The target was an Rrf2 family protein from Lactobacillales.

Target sequence: MSYSVAFSQSLEILSYIALKTKIGEDQYLTIKQISERLNVPVPSVKRLIGLLKNGGFIESKKGVNGGLSLTRLPKDVSVYEIFEAVEGRSPLFKIYNNFDTNNFIHREEAENMLTNINALLISAEKAMLKELKNESLADLFQLEHENK

Starting binder sequence: SKLEILKEGPGGDLVRRSLERLEGGAERGRATERALRVVRSIAEDFDPDDPIAARFRAAARRMEAQLEEQRRRRQ

Structure prediction before any mutation:
């Protein structure tokens, strides 16, 4: 069981919108434009847009010349927040945790093993979440050397 | 900051699961060196004054006591 491509696709969608729209400019991206640029079917884009709107990252403007734009500056949008909006609170690993230690001759060793498996998997998930927390949407565009 | 990320969303769920699986295990006498290291690491992600950090530090102290008791029984 793994996370879907939805998170990666959402990062591409938000990055594309960020690149093509500016606050105070009459530039919007349509679902069709996003679908064509990203090679993602329109129904999938619509679903992701729904999640991203509910997460507070984008808004839509109605009308023939309307479309999608960011509601927040890219530097203020954490990758962690995008992850939550798309994947929710699903854990990185689903834990089985059904080893029966009752009346097991090696009970103490088995219980230590189970504790260590949980600790290991929790530690790995924590590392992943901290990595996502340390990145903003803006960080995805920037080069390490700002003087181009 | 550290506090916001680990209080809500997937971070908040990780904290809840850590308490359930590691703190709960410690209450049942199931401390290990690895579990202790993980609990300490989680506590370090919060401000020292945060009640969440205090709770993980208390769990770490319980685990330390259990590990010390385990060592005494085996000697």
């Amino acid at each position: 069981m793994s996370y879907s491509v939805a998170f990666s696709q959402s990062l591409e969608i938000l990055s594309y919108i960020a690149l093509k729209t500016k606050i105070g400019e009459d530039q919007y991206l349509t679902i069709k434009q996003i679908s064509e640029r990203l090679n993602v079917p329109v129904p999938s884009v619509k679903r992701l847009i729904g999640l991203l709107k509910n997460g507070g990252f984008i808004e839509s403007k109605k009308g023939v010349n309307g479309g999608l734009s960011l509601t927040r500056l890219p530097k203020d949008v954490s990758v962690y927040e995008i992850f939550e909006a798309v994947e929710g609170r699903s854990p990185l690993f689903k834990i089985y945790n059904n080893f029966d230690t009752n009346n097991f001759i090696h009970r103490e060793e088995a219980e230590n093993m189970l504790t260590n498996i949980n600790a290991l998997l929790i530690s790995a998930e924590k590392a992943m979440l901290k990595e996502l927390k340390n990145e903003s949407l803006a960080d995805l565009f920037q080069l390490e050397h700002e003087n181009k | 900051s550290k506090l916001e990320i680990l209080k809500e969303g997937p971070g908040g769920d990780l904290v809840r699961r850590s308490l359930e699986r590691l703190e709960g295990g410690a209450e049942r006498g199931r401390a290990t060196e690895r579990a202790l290291r993980v609990v300490r690491s989680i506590a370090e992600d919060f401000d020292p004054d945060d009640p969440i950090a205090a709770r993980f530090r208390a769990a770490a102290r319980r685990m330390e006591a259990q590990l010390e008791e385990q060592r005494r029984r085996r000697q």

All structures and changes in binding were predicted computationally, and none was confirmed by measurement.

Carrying P10Q and R17K, the binder was predicted to be weaker than the starting design, which served as the first parent sequence. Binder Pro10, in helix 1, had rested against target Tyr80, Phe83, Glu84 and Leu129, while binder Arg17 had met target Pro91 and formed a salt bridge with Glu125. The variant could not be placed reliably, and the effects of the two mutations could not be separated.

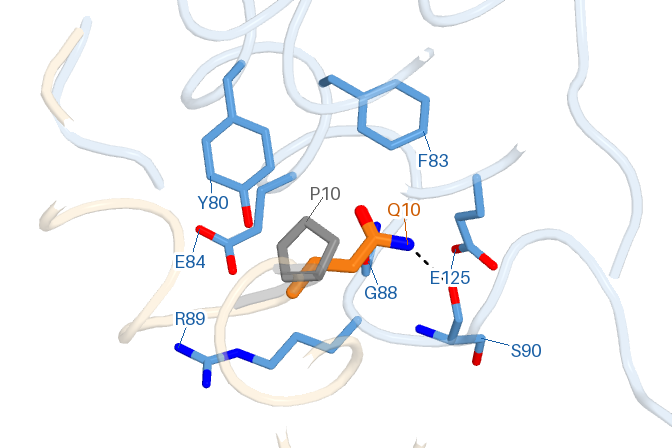
P10Q, with the old side chain gray, the new one orange, and target residues including Tyr80, Phe83 and Glu84 blue. In every panel, a dashed line is a polar contact in that particular model; the text counts only contacts that most of the models share.

Introducing L22K and T32D gave looser predicted binding. Binder Leu22 in helix 1 had covered target Ala119 and Ile122, and Thr32 in the following loop had hydrogen-bonded to target Asn116. Charges may have suited these uncharged surfaces poorly, but there was no dependable model of the complex.

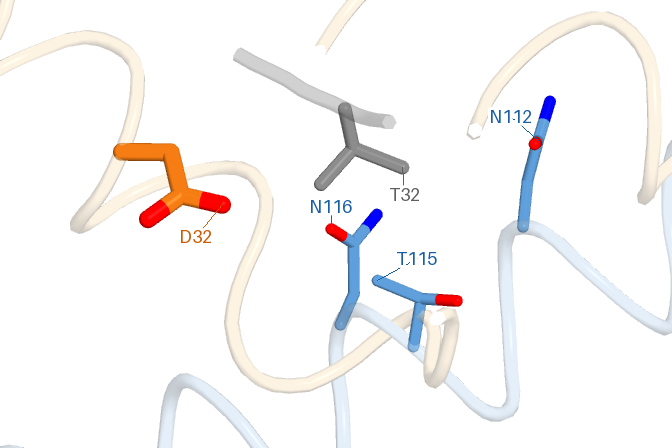
T32D overlaid on the parent pose, near target Asn112, Thr115 and Asn116.

Relative to the parent sequence, P10I alone was predicted to disfavor complex formation. Its binding geometry was uncertain, but since isoleucine is also nonpolar, proline's compact ring or constrained backbone probably mattered beyond simple hydrophobicity.

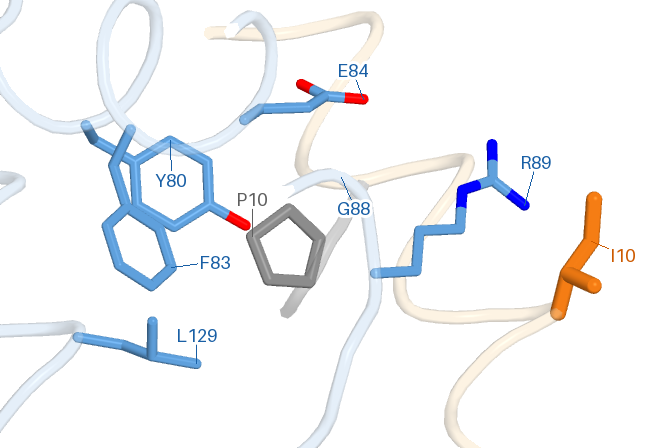
P10I overlaid on the parent pose, near target Tyr80, Phe83, Glu84 and Leu129.

For P10L with I42V, the computed verdict was unfavorable. The pair replaced the proline ring and shortened binder Ile42, a helix 2 residue that had leaned on target Lys126. Either could have cost packing, though no trustworthy structure emerged to show it.

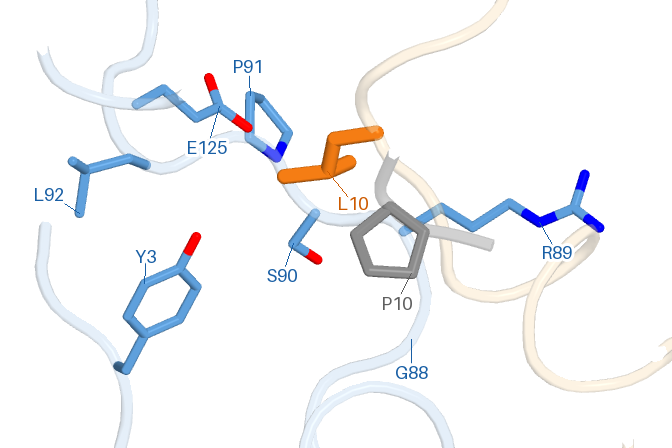
P10L overlaid on the parent pose, near target Arg89, Pro91 and Glu125.

Set against the parent sequence, R21T was predicted to bind far better. Binder Arg21 in helix 1 had lain against target Asn118 and Ile122, which threonine only grazed. Binder Arg17 also lost its contact with target Pro91, and binder Arg74 its salt bridge to target Glu108, so the contacts did not explain the gain. A short, neutral side chain may simply have been easier to accommodate. R21T was carried forward.

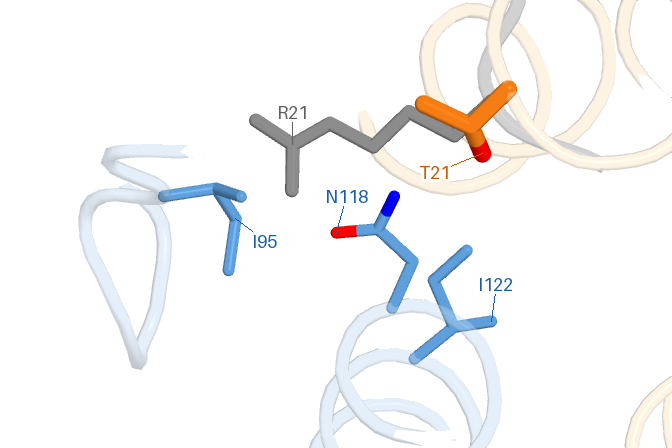
R21T beside target Ile95, Asn118 and Ile122.

Carrying I5W, the binder was expected to be stronger than the parent sequence. Ile5, in the binder's N-terminal loop, had contacted target Tyr80 and Lys133. Tryptophan kept both contacts and the backbone hydrogen bond to Tyr80, and also reached target Leu129 and Lys130. Its broad ring plausibly covered more of the leucine and the nonpolar stems of the lysines. I5W joined R21T in the parent sequence.

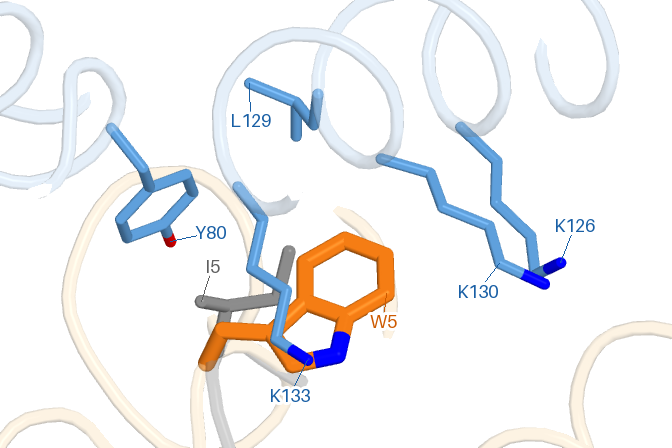
I5W beside target Tyr80, Leu129, Lys130 and Lys133.

Introducing W5L loosened the modelled binding. Leucine only brushed target Lys133 and gave up tryptophan's contacts with target Tyr80, Leu129 and Lys130. This supported the idea that the patch needed the reach of a large ring.

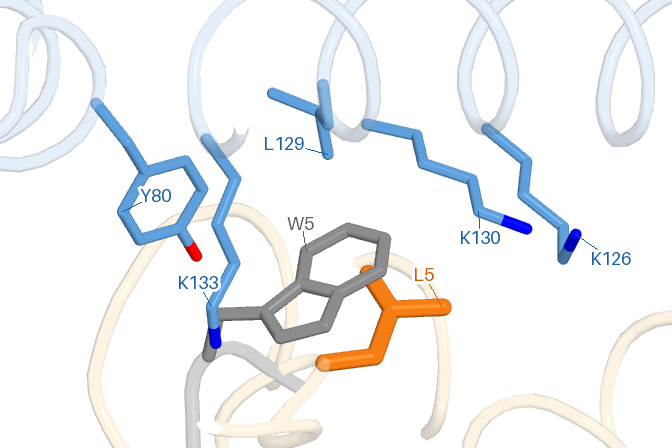
W5L beside target Tyr80, Leu129, Lys130 and Lys133.

Relative to the parent sequence, P10I with I42Q was predicted to disfavor complex formation strongly. P10I had already been unfavorable alone in an earlier background, and polar glutamine may have been a poor substitute for isoleucine against target Lys126. Without a reliable pose, each mutation's share remained unclear.

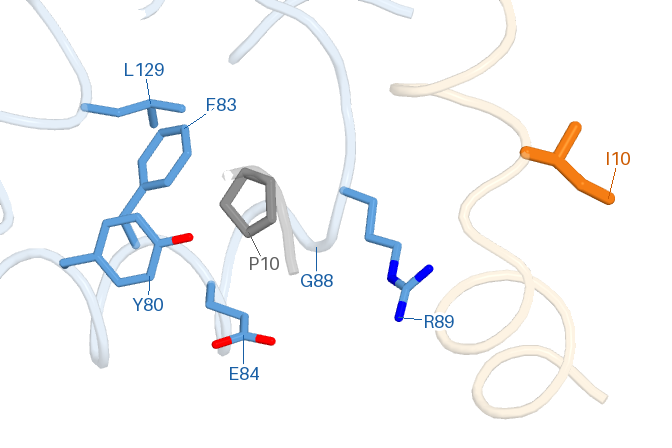
P10I overlaid on the parent pose, beside target Tyr80, Phe83, Glu84 and Leu129.

For D13P with A31D, the predicted verdict was very unfavorable. In the parent, binder Asp13 had only skimmed target Arg89 and Pro91, as binder loop residue Ala31 had target Asn112. Such light contacts explained little, and the variant had no well-defined placement. Proline, which lacks a backbone amide hydrogen, may have disturbed helix 1, though the new charge in the loop could also have contributed.

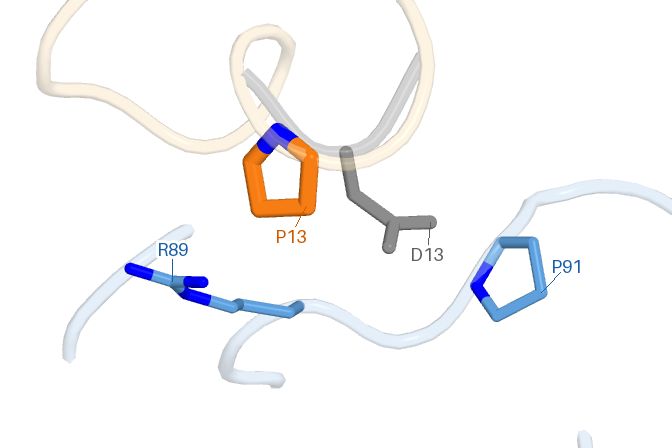
D13P overlaid on the parent pose, near target Arg89 and Pro91.

P10E with I42F came out far worse than the parent sequence in the predictions. Binder Glu10 made new hydrogen bonds, including to the backbone of target Arg89 and Ser90, but left target Phe83 and Leu129 and brought its negative charge close to Glu125. Binder Trp5 and Glu8 lost their backbone hydrogen bonds to target Tyr80. Binder Phe42 kept target Lys126 and added Ile122, but charge repulsion and the loop's lost bonds may have outweighed any new contacts.

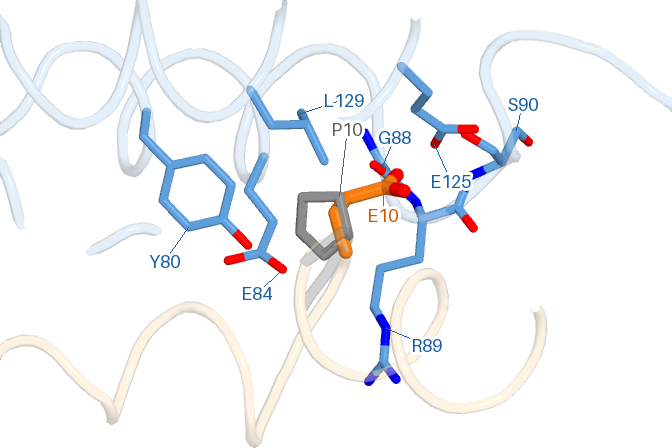
P10E among target Tyr80, Glu84, Arg89, Ser90 and Glu125.

Carrying L14F, the binder was predicted to be much weaker. Like Leu14, the new helix 1 residue lay against target Ile122, Glu125, Lys126 and Leu129, but the surrounding contacts shifted. Binder Pro10, Leu22 and Asp45 lost their packing against target Leu129, Ala119 and Lys126, respectively, while binder Arg17, Thr21 and Arg30 gained contacts. The bulkier ring apparently fitted only at its neighbors' expense.

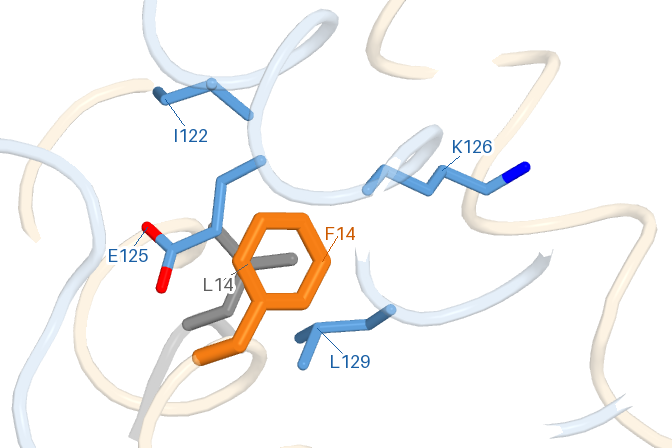
L14F among target Ile122, Glu125, Lys126 and Leu129.

Introducing L14A and R73K led to much looser computed binding. Binder Ala14 scarcely reached target Glu125 and Leu129 and no longer met Ile122 or Lys126. Position 73 in helix 3 made no lasting target contact with either side chain, so the lost leucine was the likelier cause, although it was not tested alone.

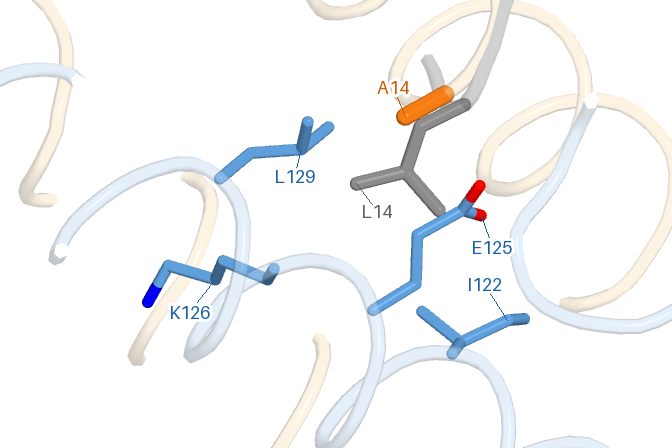
L14A among target Ile122, Glu125, Lys126 and Leu129.

Relative to the parent sequence, P10A with T21I appeared in the models to disfavor complex formation. Binder Ala10 retained target Leu129 and made a backbone hydrogen bond to Glu84, but lost the packing against target Tyr80 and Phe83. Binder Glu8 also lost its bond to target Tyr80. Binder Ile21 settled against target Ile95, Asn118 and Ile122, though whether that helped or hurt could not be determined.

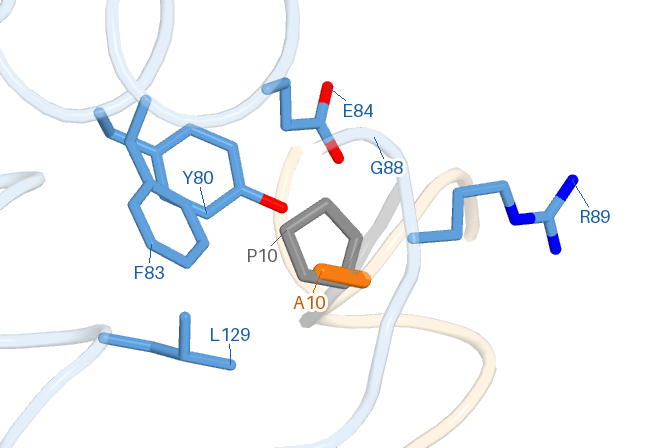
P10A near target Tyr80, Phe83, Glu84 and Leu129.

For P10I with R34Q, the modelled verdict was strongly unfavorable. Binder Ile10 contacted target Phe83, Glu84, Gly88 and Leu129 but not Tyr80, which also lost its backbone hydrogen bonds with binder Trp5 and Glu8. In helix 2, binder Arg34 had stretched across target Asn116, Ala119 and Leu120, whereas the shorter glutamine reached only Asn116. Both losses may have counted.

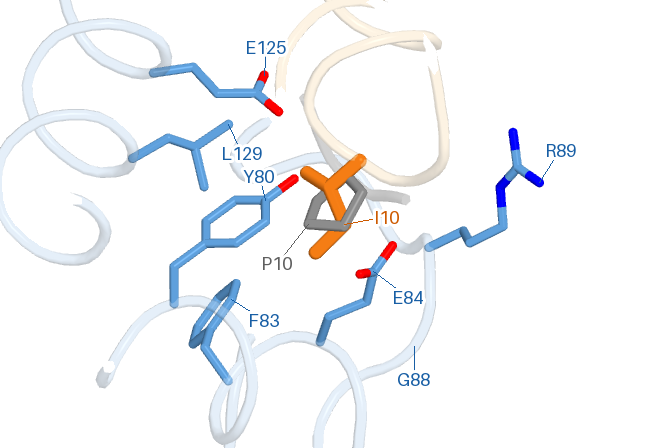
P10I near target Tyr80, Phe83, Glu84, Gly88 and Leu129.

Compared with the parent sequence, P10N was predicted to bind far worse. No convincing arrangement of the complex was found, but a polar amide was presumably a poor replacement for a ring that had nestled against target Tyr80, Phe83 and Leu129.

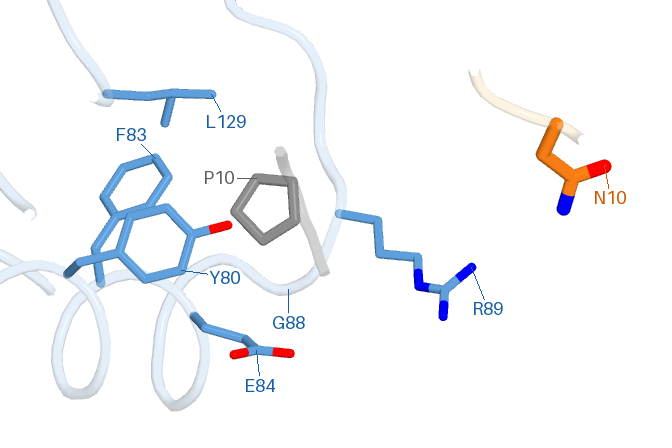
P10N overlaid on the parent pose, near target Tyr80, Phe83 and Leu129.

Carrying S41H and I42F, both in helix 2, the binder was expected to be stronger. Histidine gave up serine's hydrogen bond to target Lys126, while phenylalanine kept isoleucine's contact with that lysine and extended to target Ile122. Binder Leu3, Arg17 and Thr21 gained packing against target Lys130, Pro91 and Ile122, respectively. Losses included the backbone bond from binder Trp5 to target Tyr80 and the salt bridge from binder Asp45 to target Lys130. Wider nonpolar contact may have compensated, but neither mutation was tested alone. Both entered the parent sequence.

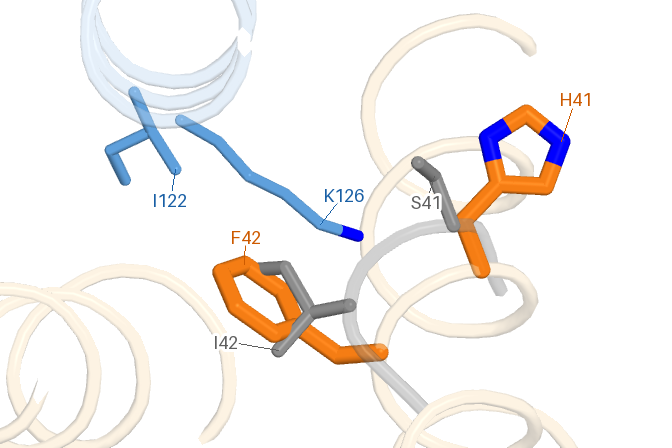
S41H and I42F beside target Ile122 and Lys126.

Introducing T32S left predicted binding about steady. Serine kept the loop's hydrogen bond to target Asn116 but, lacking threonine's methyl group, no longer packed against target Asn112 and Thr115. New contacts from binder Arg30 to target Glu111 and Thr115 may have made up the difference. The parent sequence retained Thr32.

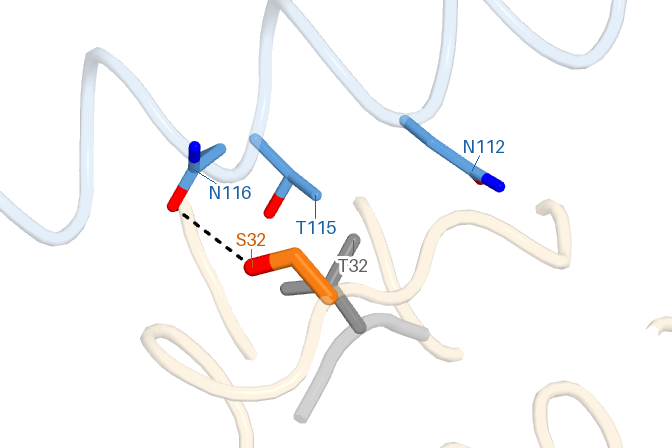
T32S beside target Asn112, Thr115 and Asn116.

Relative to the parent sequence, T32Q was computed to disfavor complex formation sharply. The variant's contacts could not be established. Together with the tolerated serine, the result suggested that target Asn116 was best met by a hydroxyl held close to the binder backbone.

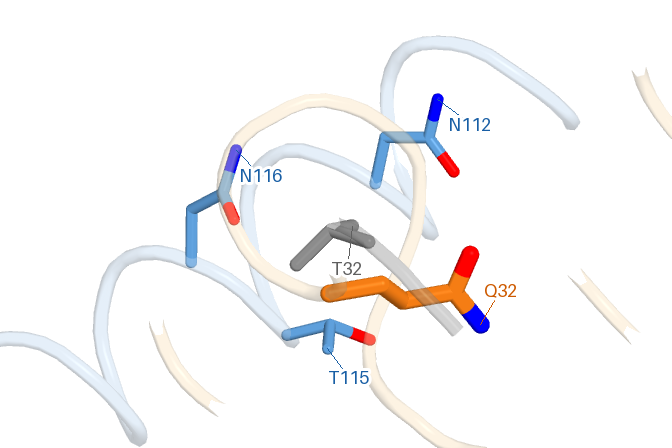
T32Q overlaid on the parent pose, near target Asn112, Thr115 and Asn116.

For R74W, the predicted verdict was very unfavorable. In this parent, binder Arg74 in helix 3 had formed a salt bridge with target Glu108. Tryptophan found no stable contact, and binder Leu3 also came away from target Lys130. The acidic site probably had little use for an uncharged ring.

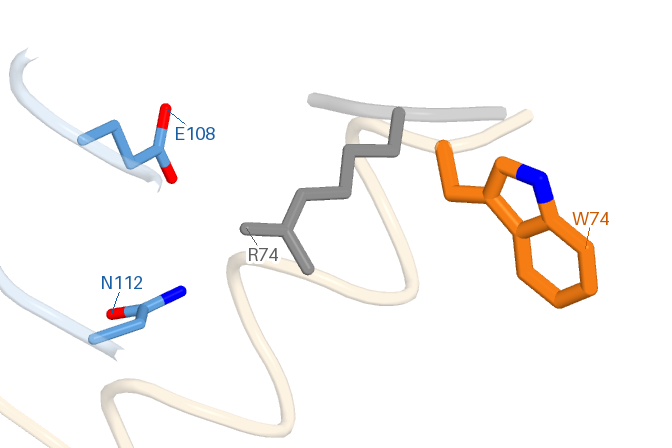
R74W near target Glu108 and Asn112.

The best design overall carried I5W, R21T, S41H and I42F. It was predicted to bind far better than the starting design, and its interface was modelled with confidence.

Final binder sequence: SKLEWLKEGPGGDLVRRSLETLEGGAERGRATERALRVVRHFAEDFDPDDPIAARFRAAARRMEAQLEEQRRRRQ

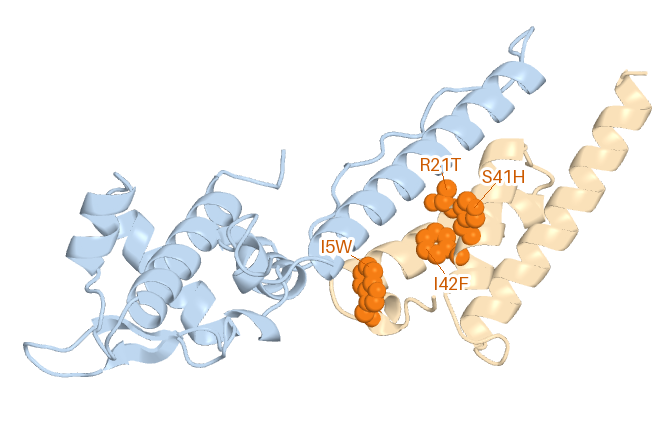
The final complex, with the target pale blue, the binder pale orange and the side chains that differ from the start as orange spheres.

Against this target, the predictions favored closely fitted nonpolar residues in binder helix 1: proline at position 10 against target Tyr80, Phe83 and Leu129, and leucine at 14 against target Ile122 and Leu129. At binder position 21, they much preferred threonine to arginine. Large aromatic rings suited position 5, where tryptophan spanned target Tyr80 and Lys133, and position 42, where phenylalanine reached target Ile122, although that gain was seen only alongside binder His41. The favored polar contacts were a small hydroxyl side chain at 32 for target Asn116 and arginine at 74 for target Glu108.

Every variant that replaced binder Pro10 or Leu14 had weaker predicted binding. The predictions also argued against leucine at 5, glutamine at 32 and tryptophan at 74. Paired mutations gave less certain grounds to avoid proline at 13, added charges at 22, 31 and 32, a shorter side chain at 34, and an acidic group close to target Glu125.